# Reshaping an antibody against an Ehrlichia MTTase domain

The target was the N-terminal MTTase domain of tRNA-2-methylthio-N(6)-dimethylallyladenosine synthase, a tRNA-modifying enzyme from Ehrlichia chaffeensis. The site lay mostly in the domain's C-terminal half, where a short strand runs between helices and loops.

Target sequence: QGLYIKSYGCQMNVYDSLIMENIIKPLGFTVVNEPSEANIVILNTCHIREKASEKLYSELGKMRKIQETKDLTIVVAGCVAQAEGEQIFARAPFVDIVVGPQSIHTLPELIIKARR

Starting antibody Fv: VH: QVQLVQSGAEVKKPGASVKVSCKASGYTFTLSAIHWVRQAPGQGLEWMGTIWVYVGETNYAQKFQGRVSMTRDTSTSTVYMELSSLRYEDTAVYYCARPKSSGDYFLRAALLAGLDYWGQGTLVTVSS VL: QSVLTQPASVSGSPGQSITISCTGTSSDVEYIDYASWYQQHPGKAPKLMIYEDSKRSSGVSSRFSGSKSGNTASLTISGLQAEDEADYYCFSPLNRNTFVFGGGTKLTVL

Predicted starting complex, target first:
Amino acid sequence: QGLYIKSYGCQMNVYDSLIMENIIKPLGFTVVNEPSEANIVILNTCHIREKASEKLYSELGKMRKIQETKDLTIVVAGCVAQAEGEQIFARAPFVDIVVGPQSIHTLPELIIKARR
Amino acid sequence: QVQLVQSGAEVKKPGASVKVSCKASGYTFTLSAIHWVRQAPGQGLEWMGTIWVYVGETNYAQKFQGRVSMTRDTSTSTVYMELSSLRYEDTAVYYCARPKSSGDYFLRAALLAGLDYWGQGTLVTVSS
Amino acid sequence: QSVLTQPASVSGSPGQSITISCTGTSSDVEYIDYASWYQQHPGKAPKLMIYEDSKRSSGVSSRFSGSKSGNTASLTISGLQAEDEADYYCFSPLNRNTFVFGGGTKLTVL
Repeated sequence: QGLYIKSYGCQMNVYDSLIMENIIKPLGFTVVNEPSEANIVILNTCHIREKASEKLYSELGKMRKIQETKDLTIVVAGCVAQAEGEQIFARAPFVDIVVGPQSIHTLPELIIKARR
Repeated sequence: QVQLVQSGAEVKKPGASVKVSCKASGYTFTLSAIHWVRQAPGQGLEWMGTIWVYVGETNYAQKFQGRVSMTRDTSTSTVYMELSSLRYEDTAVYYCARPKSSGDYFLRAALLAGLDYWGQGTLVTVSS
Repeated sequence: QSVLTQPASVSGSPGQSITISCTGTSSDVEYIDYASWYQQHPGKAPKLMIYEDSKRSSGVSSRFSGSKSGNTASLTISGLQAEDEADYYCFSPLNRNTFVFGGGTKLTVL
């Protein structure tokens, strides 16, 4: 089972990505370098600027195409998850999980529930 | 104040189609999904499908695939449910309902559950 | 028949507590998460009572409580009153994109 994490922006996102790797690996996932090899994709962005939001939704579109052909759980994490909240689901209804920085440690439980 | 106001009762013949409207007010129309739920006389509630208003994407119960179409018009804050090839058993009250604007952003399914605002219902009678 | 099974009817006397169950009965509903409960009086639209398994909707009496365990969600009504006499429905995700209501329970207050 593959885990792909793509981090954007600030150095704090890199730190959060390492935490997410460490807490998700025990569920039986191995980090992969391409989203096409993954069963979980995490787009981790720490930005509030409008340009970075456009980039997020562009990347989500690519993930959706993969999700149409294989079992893929799509997660949006980081400051954008906190800032936009439920609007992410309204604009990208195929996203499974949205998690802010203060809630990263809940990801293992959320992943288990989303994949049932 | 959130309101969902539905179109009036309709009588249709078998084989016809019906299109029920649901006008939303009192919230940001495009930030929420809308569910459609029906209830035949003396029967329980039956989920028909969901439309995500912003993008216009839909998910339908398997039973209604091919016969139901849900659309929206953002300029009038209105969603529509059209049911075609009507049968006698399609006689029911049809409701639109909005999921609760939840503080639980973690799971898509949690966001869509909890229908806190309902339209008044539209009776559709299918008779010959 | 719904894949979420509720008893067809339950009854209780004023002041008693009753519990209405909602159980997944097929391989399609092995777990219940984020269940919600609706009260419906005759001729009226359903009213949300409980959401996210155990959270009360705004304005709902604390006599109503929700819980879940595994594939079963439960609605408990304490201190039964005549106005609690109604039909009750559970509602749960079926899969990623779809949802299902339980078959409904008629509560009679004797």

Every structure and outcome here was predicted computationally, and none was tested by experiment. Numbering is sequential along each chain. Antibody residues are marked heavy or light, and all others belong to the target.

Initially, heavy CDR-H2 covered the patch from Phe89 to Pro93, CDR-H3 made backbone hydrogen bonds with Asp96 and Val98, and light CDR-L1 faced Lys113 and Arg116. Each mutant was compared with the reference, the best design up to that point.

## 1. Heavy Trp52→Gln and Tyr54→Gln

This mutant scored level with the reference and was set aside. Heavy Trp52 had covered Phe89, Ala90 and Pro93, whereas glutamine reached only Pro93. Heavy Gln54 kept the tyrosine's contacts with Ala90 and Arg91 and added a hydrogen bond to Gln87, perhaps offsetting the lost aromatic surface.

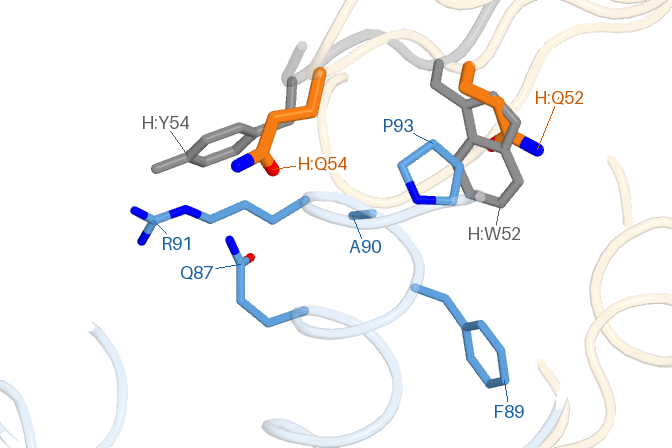
Heavy Trp52→Gln and Tyr54→Gln near Gln87, Phe89, Ala90 and Pro93, with old side chains gray, new ones orange and target residues blue. Here and below, any dashes link polar atoms that lie close in one sampled model; only those that persist from model to model count as bonds in the text.

## 2. Heavy Leu31→His, Phe106→Met and Arg108→Trp; light Tyr31→Ser

Together these scored below the reference. Heavy His31 still met Gln87, while light Ser31 only grazed Arg116. Heavy Met106 kept the backbone bond to Val98 but exchanged Val99, Ser103 and Leu110 for Glu86 and Val98. Heavy Trp108 lay against Phe89 and Asp96 without the arginine's hydrogen bonds to Pro93 and Asp96, a plausible but unisolated cause of the decline.

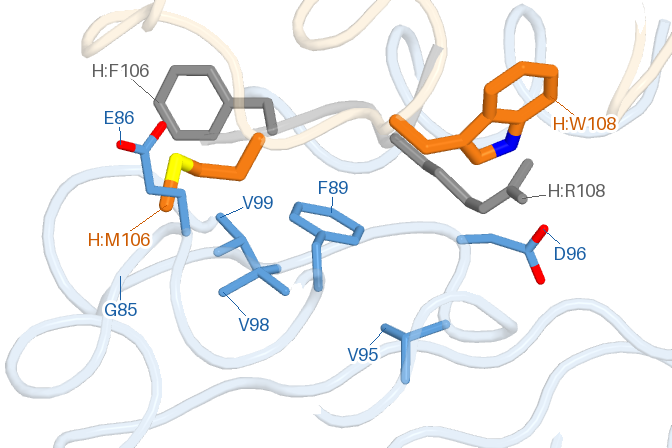
Heavy Phe106→Met and Arg108→Trp with Glu86, Phe89, Asp96 and Val98.

## 3. Heavy Tyr105→Met

The mutant scored about even with the reference, which stayed. The tyrosine in CDR-H3 had rested on Gly85 and Glu86; methionine merely brushed Glu86, Phe89 and Val98. The ring apparently contributed little there.

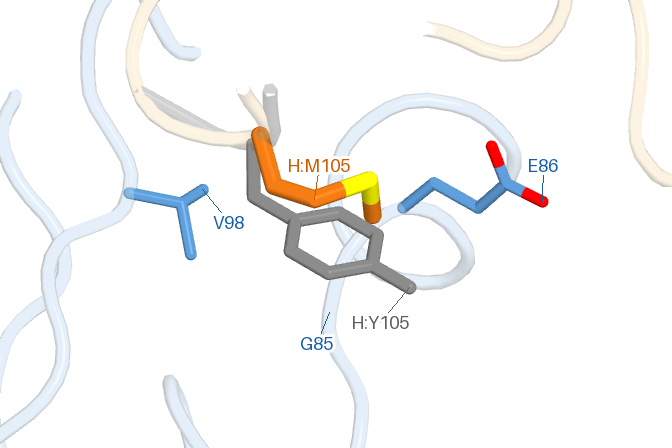
Heavy Tyr105→Met beside Gly85, Glu86 and Val98.

## 4. Heavy Glu57→Phe and Leu111→Met

Again the mutant scored alongside the reference and was not kept. Heavy Phe57 retained contact with Pro93 but gave up the salt bridge to Arg64, suggesting that this ion pair was dispensable. Heavy Met111, another flexible nonpolar side chain, covered Glu86 and Phe89 as leucine had.

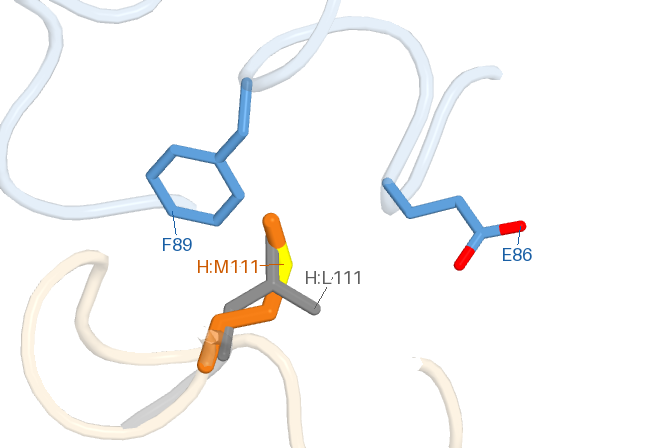
Heavy Leu111→Met with Glu86 and Phe89.

## 5. Heavy Val55→Gln, Tyr105→Ile and Arg108→Phe; light Tyr31→Trp

This combination scored far below the reference. The original residues had touched Arg91 and Pro93 (heavy Val55), Gly85 and Glu86 (heavy Tyr105), the region around Asp96 (heavy Arg108) and Arg116 (light Tyr31). The mutant could not be placed reliably on the target, so its contacts offered no explanation. Like mutant 2, it put an aromatic ring at heavy 108, although any of the mutations could have contributed.

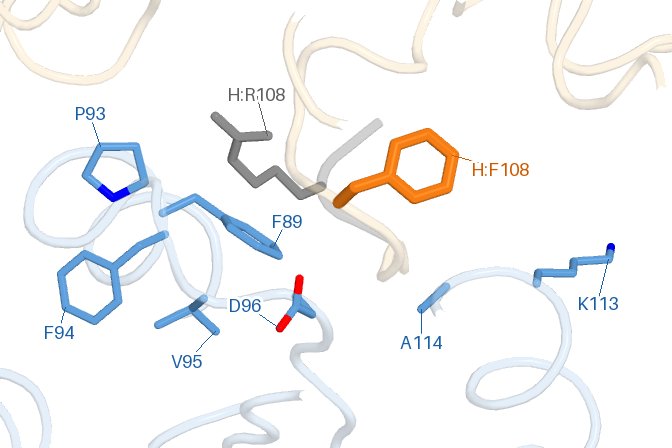
Heavy Arg108→Phe with Phe89, Pro93, Val95 and Asp96.

## 6. Heavy Thr30→Ser, Trp52→Arg and Tyr54→Ile; light Tyr34→Glu

The mutant scored far below the reference, and the antibody shifted on the target. Heavy Arg52 scarcely reached Glu86 and Phe89, heavy Ile54 moved toward Glu86 and Gln87, and the faint contact at heavy 30 passed from Ala90 to Gln87. Heavy Val55 lost Arg91 and Pro93, and heavy Glu57 lost Arg64. Light Glu34 gained a salt bridge to Lys113 and heavy Asp104 gained hydrogen bonds, but these apparently could not compensate for displacing CDR-H2.

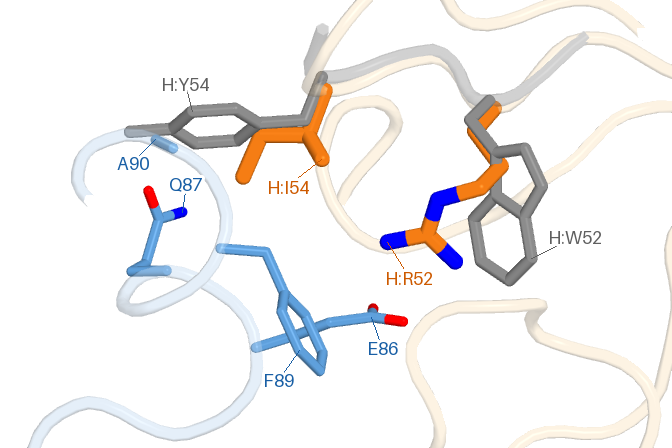
Heavy Trp52→Arg and Tyr54→Ile near Glu86, Gln87, Phe89 and Ala90, with the old binder laid onto the new pose.

## 7. Light Tyr31→Ser and Tyr34→Phe

These scored much the same as the reference and were dropped. Light Ser31 largely withdrew from Arg116, and light Phe34 still leaned on Lys113. Neither the first ring nor the second tyrosine's hydroxyl seemed necessary.

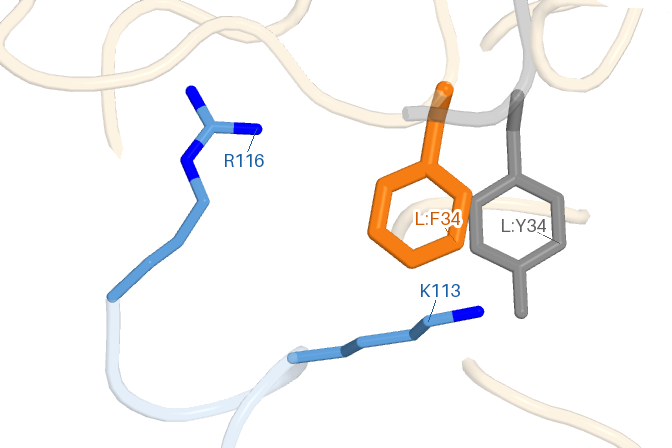
Light Tyr34→Phe with Lys113 and Arg116.

## 8. Heavy Ala109→Ile

This single mutation scored above the reference and was carried forward. Neither side chain touched the target consistently. However, neighboring heavy Arg108 gained a salt bridge to Asp96 and a hydrogen bond to the Val95 backbone, while light Asp33 paired with Lys113. The bulkier, β-branched residue may have steadied CDR-H3 in a favorable shape.

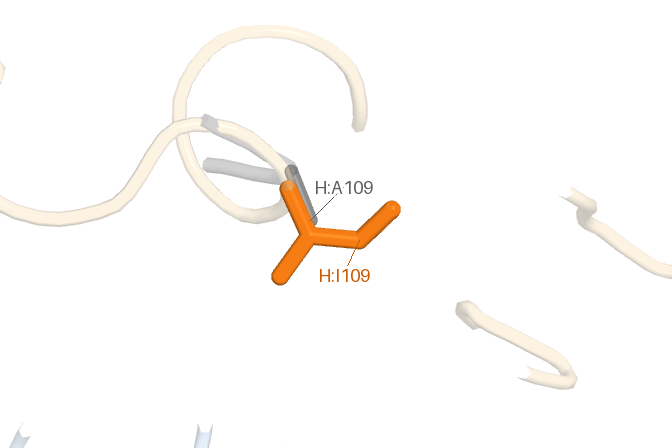
Heavy Ala109→Ile, with no target residue close enough to be drawn.

## 9. Heavy Val55→Ile and Glu57→Trp; light Asp33→Tyr and Arg96→Lys

The mutant scored below the new reference. Heavy Ile55 kept Pro93 but lost Arg91, and heavy Trp57 traded the Arg64 salt bridge for contact with Phe94. Light Tyr33 replaced salt bridges to Lys113 and Arg116 with a hydrogen bond to the former's backbone and packing against the latter. Light Lys96 preserved the bridge to the target's Asp96 and added Leu72 and Ala114. The combined loss of ion pairs may have outweighed these additions.

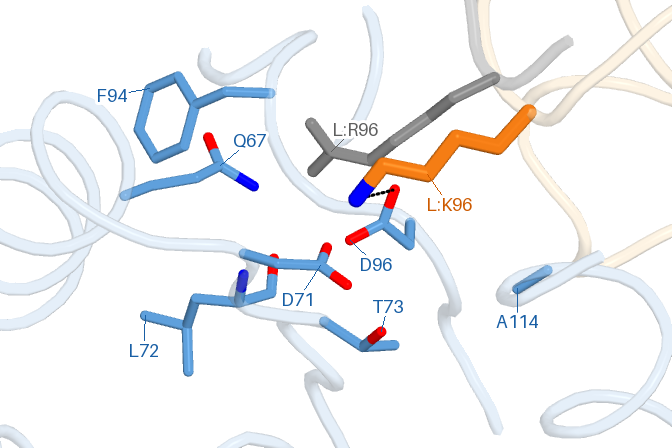
Light Arg96→Lys among the target's Asp71, Leu72, Asp96 and Ala114.

## 10. Heavy Ser101→Gly and light Tyr31→Leu

This pair also scored below the reference. Heavy 101 was only marginally in touch with Glu86 before and after, and light Leu31 lay against Arg116 as tyrosine had. The contacts did not explain the result, though glycine could have loosened CDR-H3.

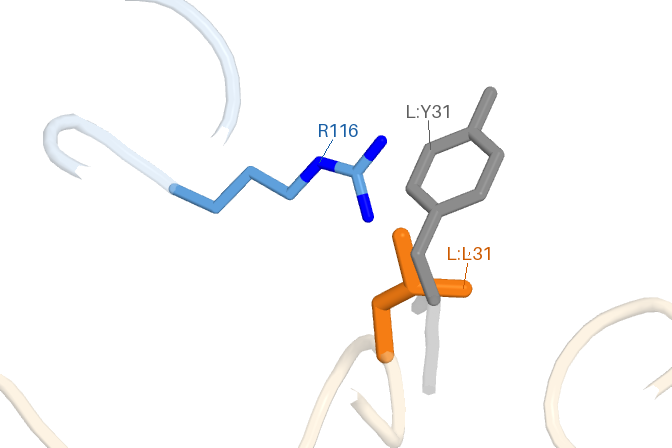
Light Tyr31→Leu beside Arg116.

## 11. Light Tyr31→Val and Tyr34→Leu

The mutant scored above the reference and replaced it. Light Val31 no longer held Arg116, light Leu34 only skimmed Lys113, and heavy Leu111 lost Phe89. Contacts alone therefore could not account for the gain, nor could either mutation be credited separately.

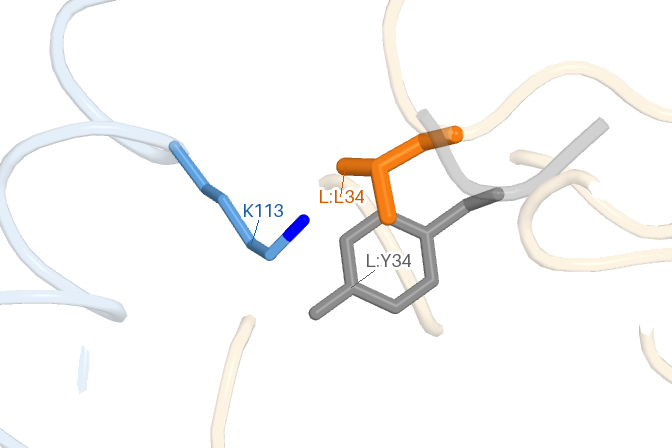
Light Tyr34→Leu beside Lys113.

## 12. Heavy Tyr105→Pro, Leu107→Ile and Arg108→Lys; light Asp33→Lys

These scored above the reference, and all were carried forward. Where tyrosine had by now only brushed Glu86 and Phe89, heavy Pro105 settled against Val99, Ser103 and Leu110. Heavy Ile107 added Leu110 to its contacts with Lys113 and Ala114. Heavy Lys108 lost the Asp96 salt bridge and the Val95 bond but kept hydrogen bonds to the Pro93 and Asp96 backbones. Light Lys33 gave up its ion pair with Lys113, instead bonding to the Ile112 backbone and lying along Arg116.

Nearby, heavy Ser102 gained a hydrogen bond to Glu86, and heavy Asp104 gained bonds to Gly100 and Ser103. This suggested a better-seated CDR-H3, perhaps helped by proline's rigidity, although no mutation was tested alone.

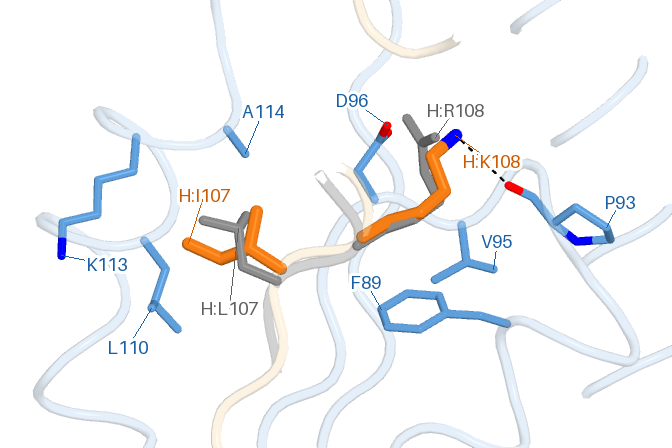
Heavy Arg108→Lys and Leu107→Ile with Phe89, Pro93, Asp96, Leu110, Lys113 and Ala114.

## 13. Heavy Ser102→Tyr and light Lys33→Glu

The pair scored below the reference. Heavy Tyr102 lost the backbone hydrogen bond to Glu86 and found no lasting partner. Light Glu33 stayed by Arg116, bonding to it through the backbone, but released Ile112 and formed no salt bridge. Heavy Ile109 also lost a contact it had acquired with Ala114. Either mutation might have caused the drop.

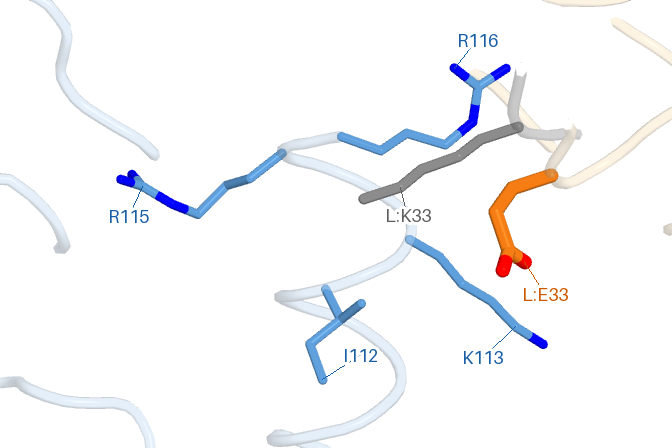
Light Lys33→Glu near Ile112, Lys113, Arg115 and Arg116.

## 14. Heavy Tyr54→Ser; light Val31→Ile, Lys33→Arg and Arg96→His

This mutant scored far below the reference. Heavy Ser54 lost Arg91 and hardly reached Ala90, while light 31 remained clear of the target. Light Arg33 exchanged the Ile112 bond for bonds to the backbone from Lys113 to Arg115. Light His96, probably neutral, reduced the salt bridges with Asp71 and Asp96 to hydrogen bonds and lost Leu72. CDR-H3 also lost bonds to Glu86 and Gly100, so the damage was probably distributed.

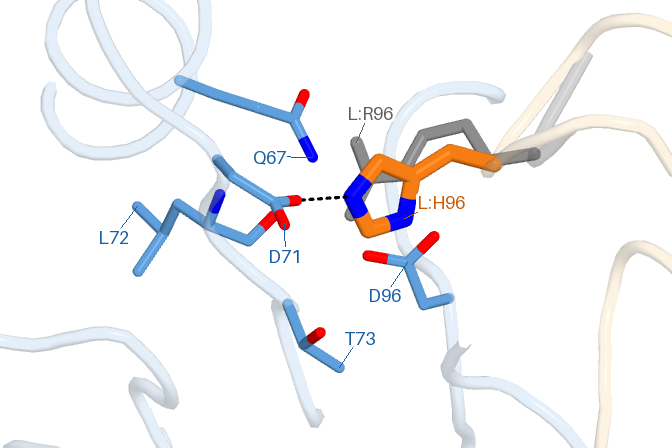
Light Arg96→His with the target's Asp71, Leu72, Thr73 and Asp96.

## 15. Heavy Glu57→Gln and Phe106→Ile

The mutant scored on a par with the reference and was not adopted. Heavy Gln57 kept Pro93 without the Arg64 bridge, echoing mutant 4. Heavy Phe106 now faced Gly85, Glu86, Phe89 and Val98; isoleucine covered all but Val98 and preserved the backbone bond to it. Aromaticity seemed optional here.

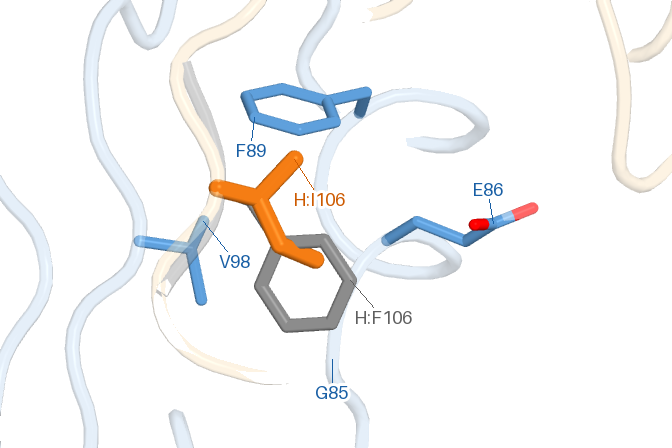
Heavy Phe106→Ile with Gly85, Glu86, Phe89 and Val98.

## The final design

Mutant 12 was the best overall, scoring far above the start with a confidently predicted interface. It carried heavy Tyr105→Pro, Leu107→Ile, Arg108→Lys and Ala109→Ile, and light Tyr31→Val, Asp33→Lys and Tyr34→Leu.

Final sequence: VH: QVQLVQSGAEVKKPGASVKVSCKASGYTFTLSAIHWVRQAPGQGLEWMGTIWVYVGETNYAQKFQGRVSMTRDTSTSTVYMELSSLRYEDTAVYYCARPKSSGDPFIKIALLAGLDYWGQGTLVTVSS VL: QSVLTQPASVSGSPGQSITISCTGTSSDVEVIKLASWYQQHPGKAPKLMIYEDSKRSSGVSSRFSGSKSGNTASLTISGLQAEDEADYYCFSPLNRNTFVFGGGTKLTVL

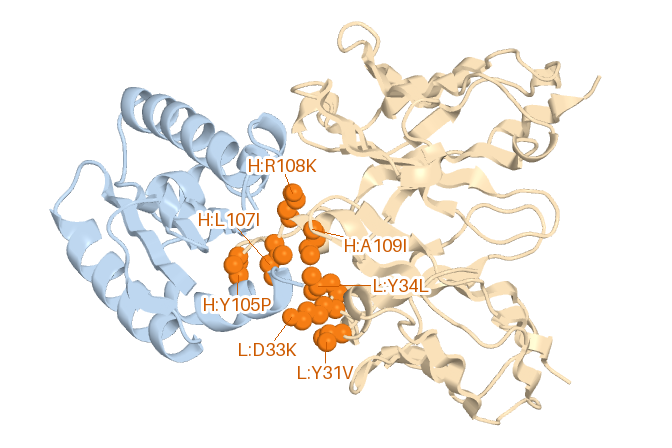
The final complex, with the target pale blue, the binder pale orange and side chains that differ from the start as orange spheres.

## What this target wants

The predictions favored an interface centered on CDR-H3, with heavy 106 and 108 bonded backbone to backbone with Val98 and Asp96. Around that core they favored proline at heavy 105, nonpolar side chains at heavy 106, 107 and 111, isoleucine at heavy 109, and lysine or arginine at heavy 108. Small polar residues at heavy 101, 102 and 104 supplied hydrogen bonds to Glu86 and the Gly100 loop.

On the flanks, they favored CDR-H2 staying over Ala90, Arg91 and Pro93, with aromatics or glutamines at heavy 52 and 54; the charge at heavy 57 was optional. The preferred light chain had Arg96 facing the target's Asp71 and Asp96, Lys33 by the helix end, and valine and leucine at 31 and 34.

The changes to avoid were aromatics at heavy 102 or 108, glycine at heavy 101, arginine at heavy 52, serine at heavy 54 and histidine at light 96. Each appeared only alongside other mutations, so these remain tentative cautions.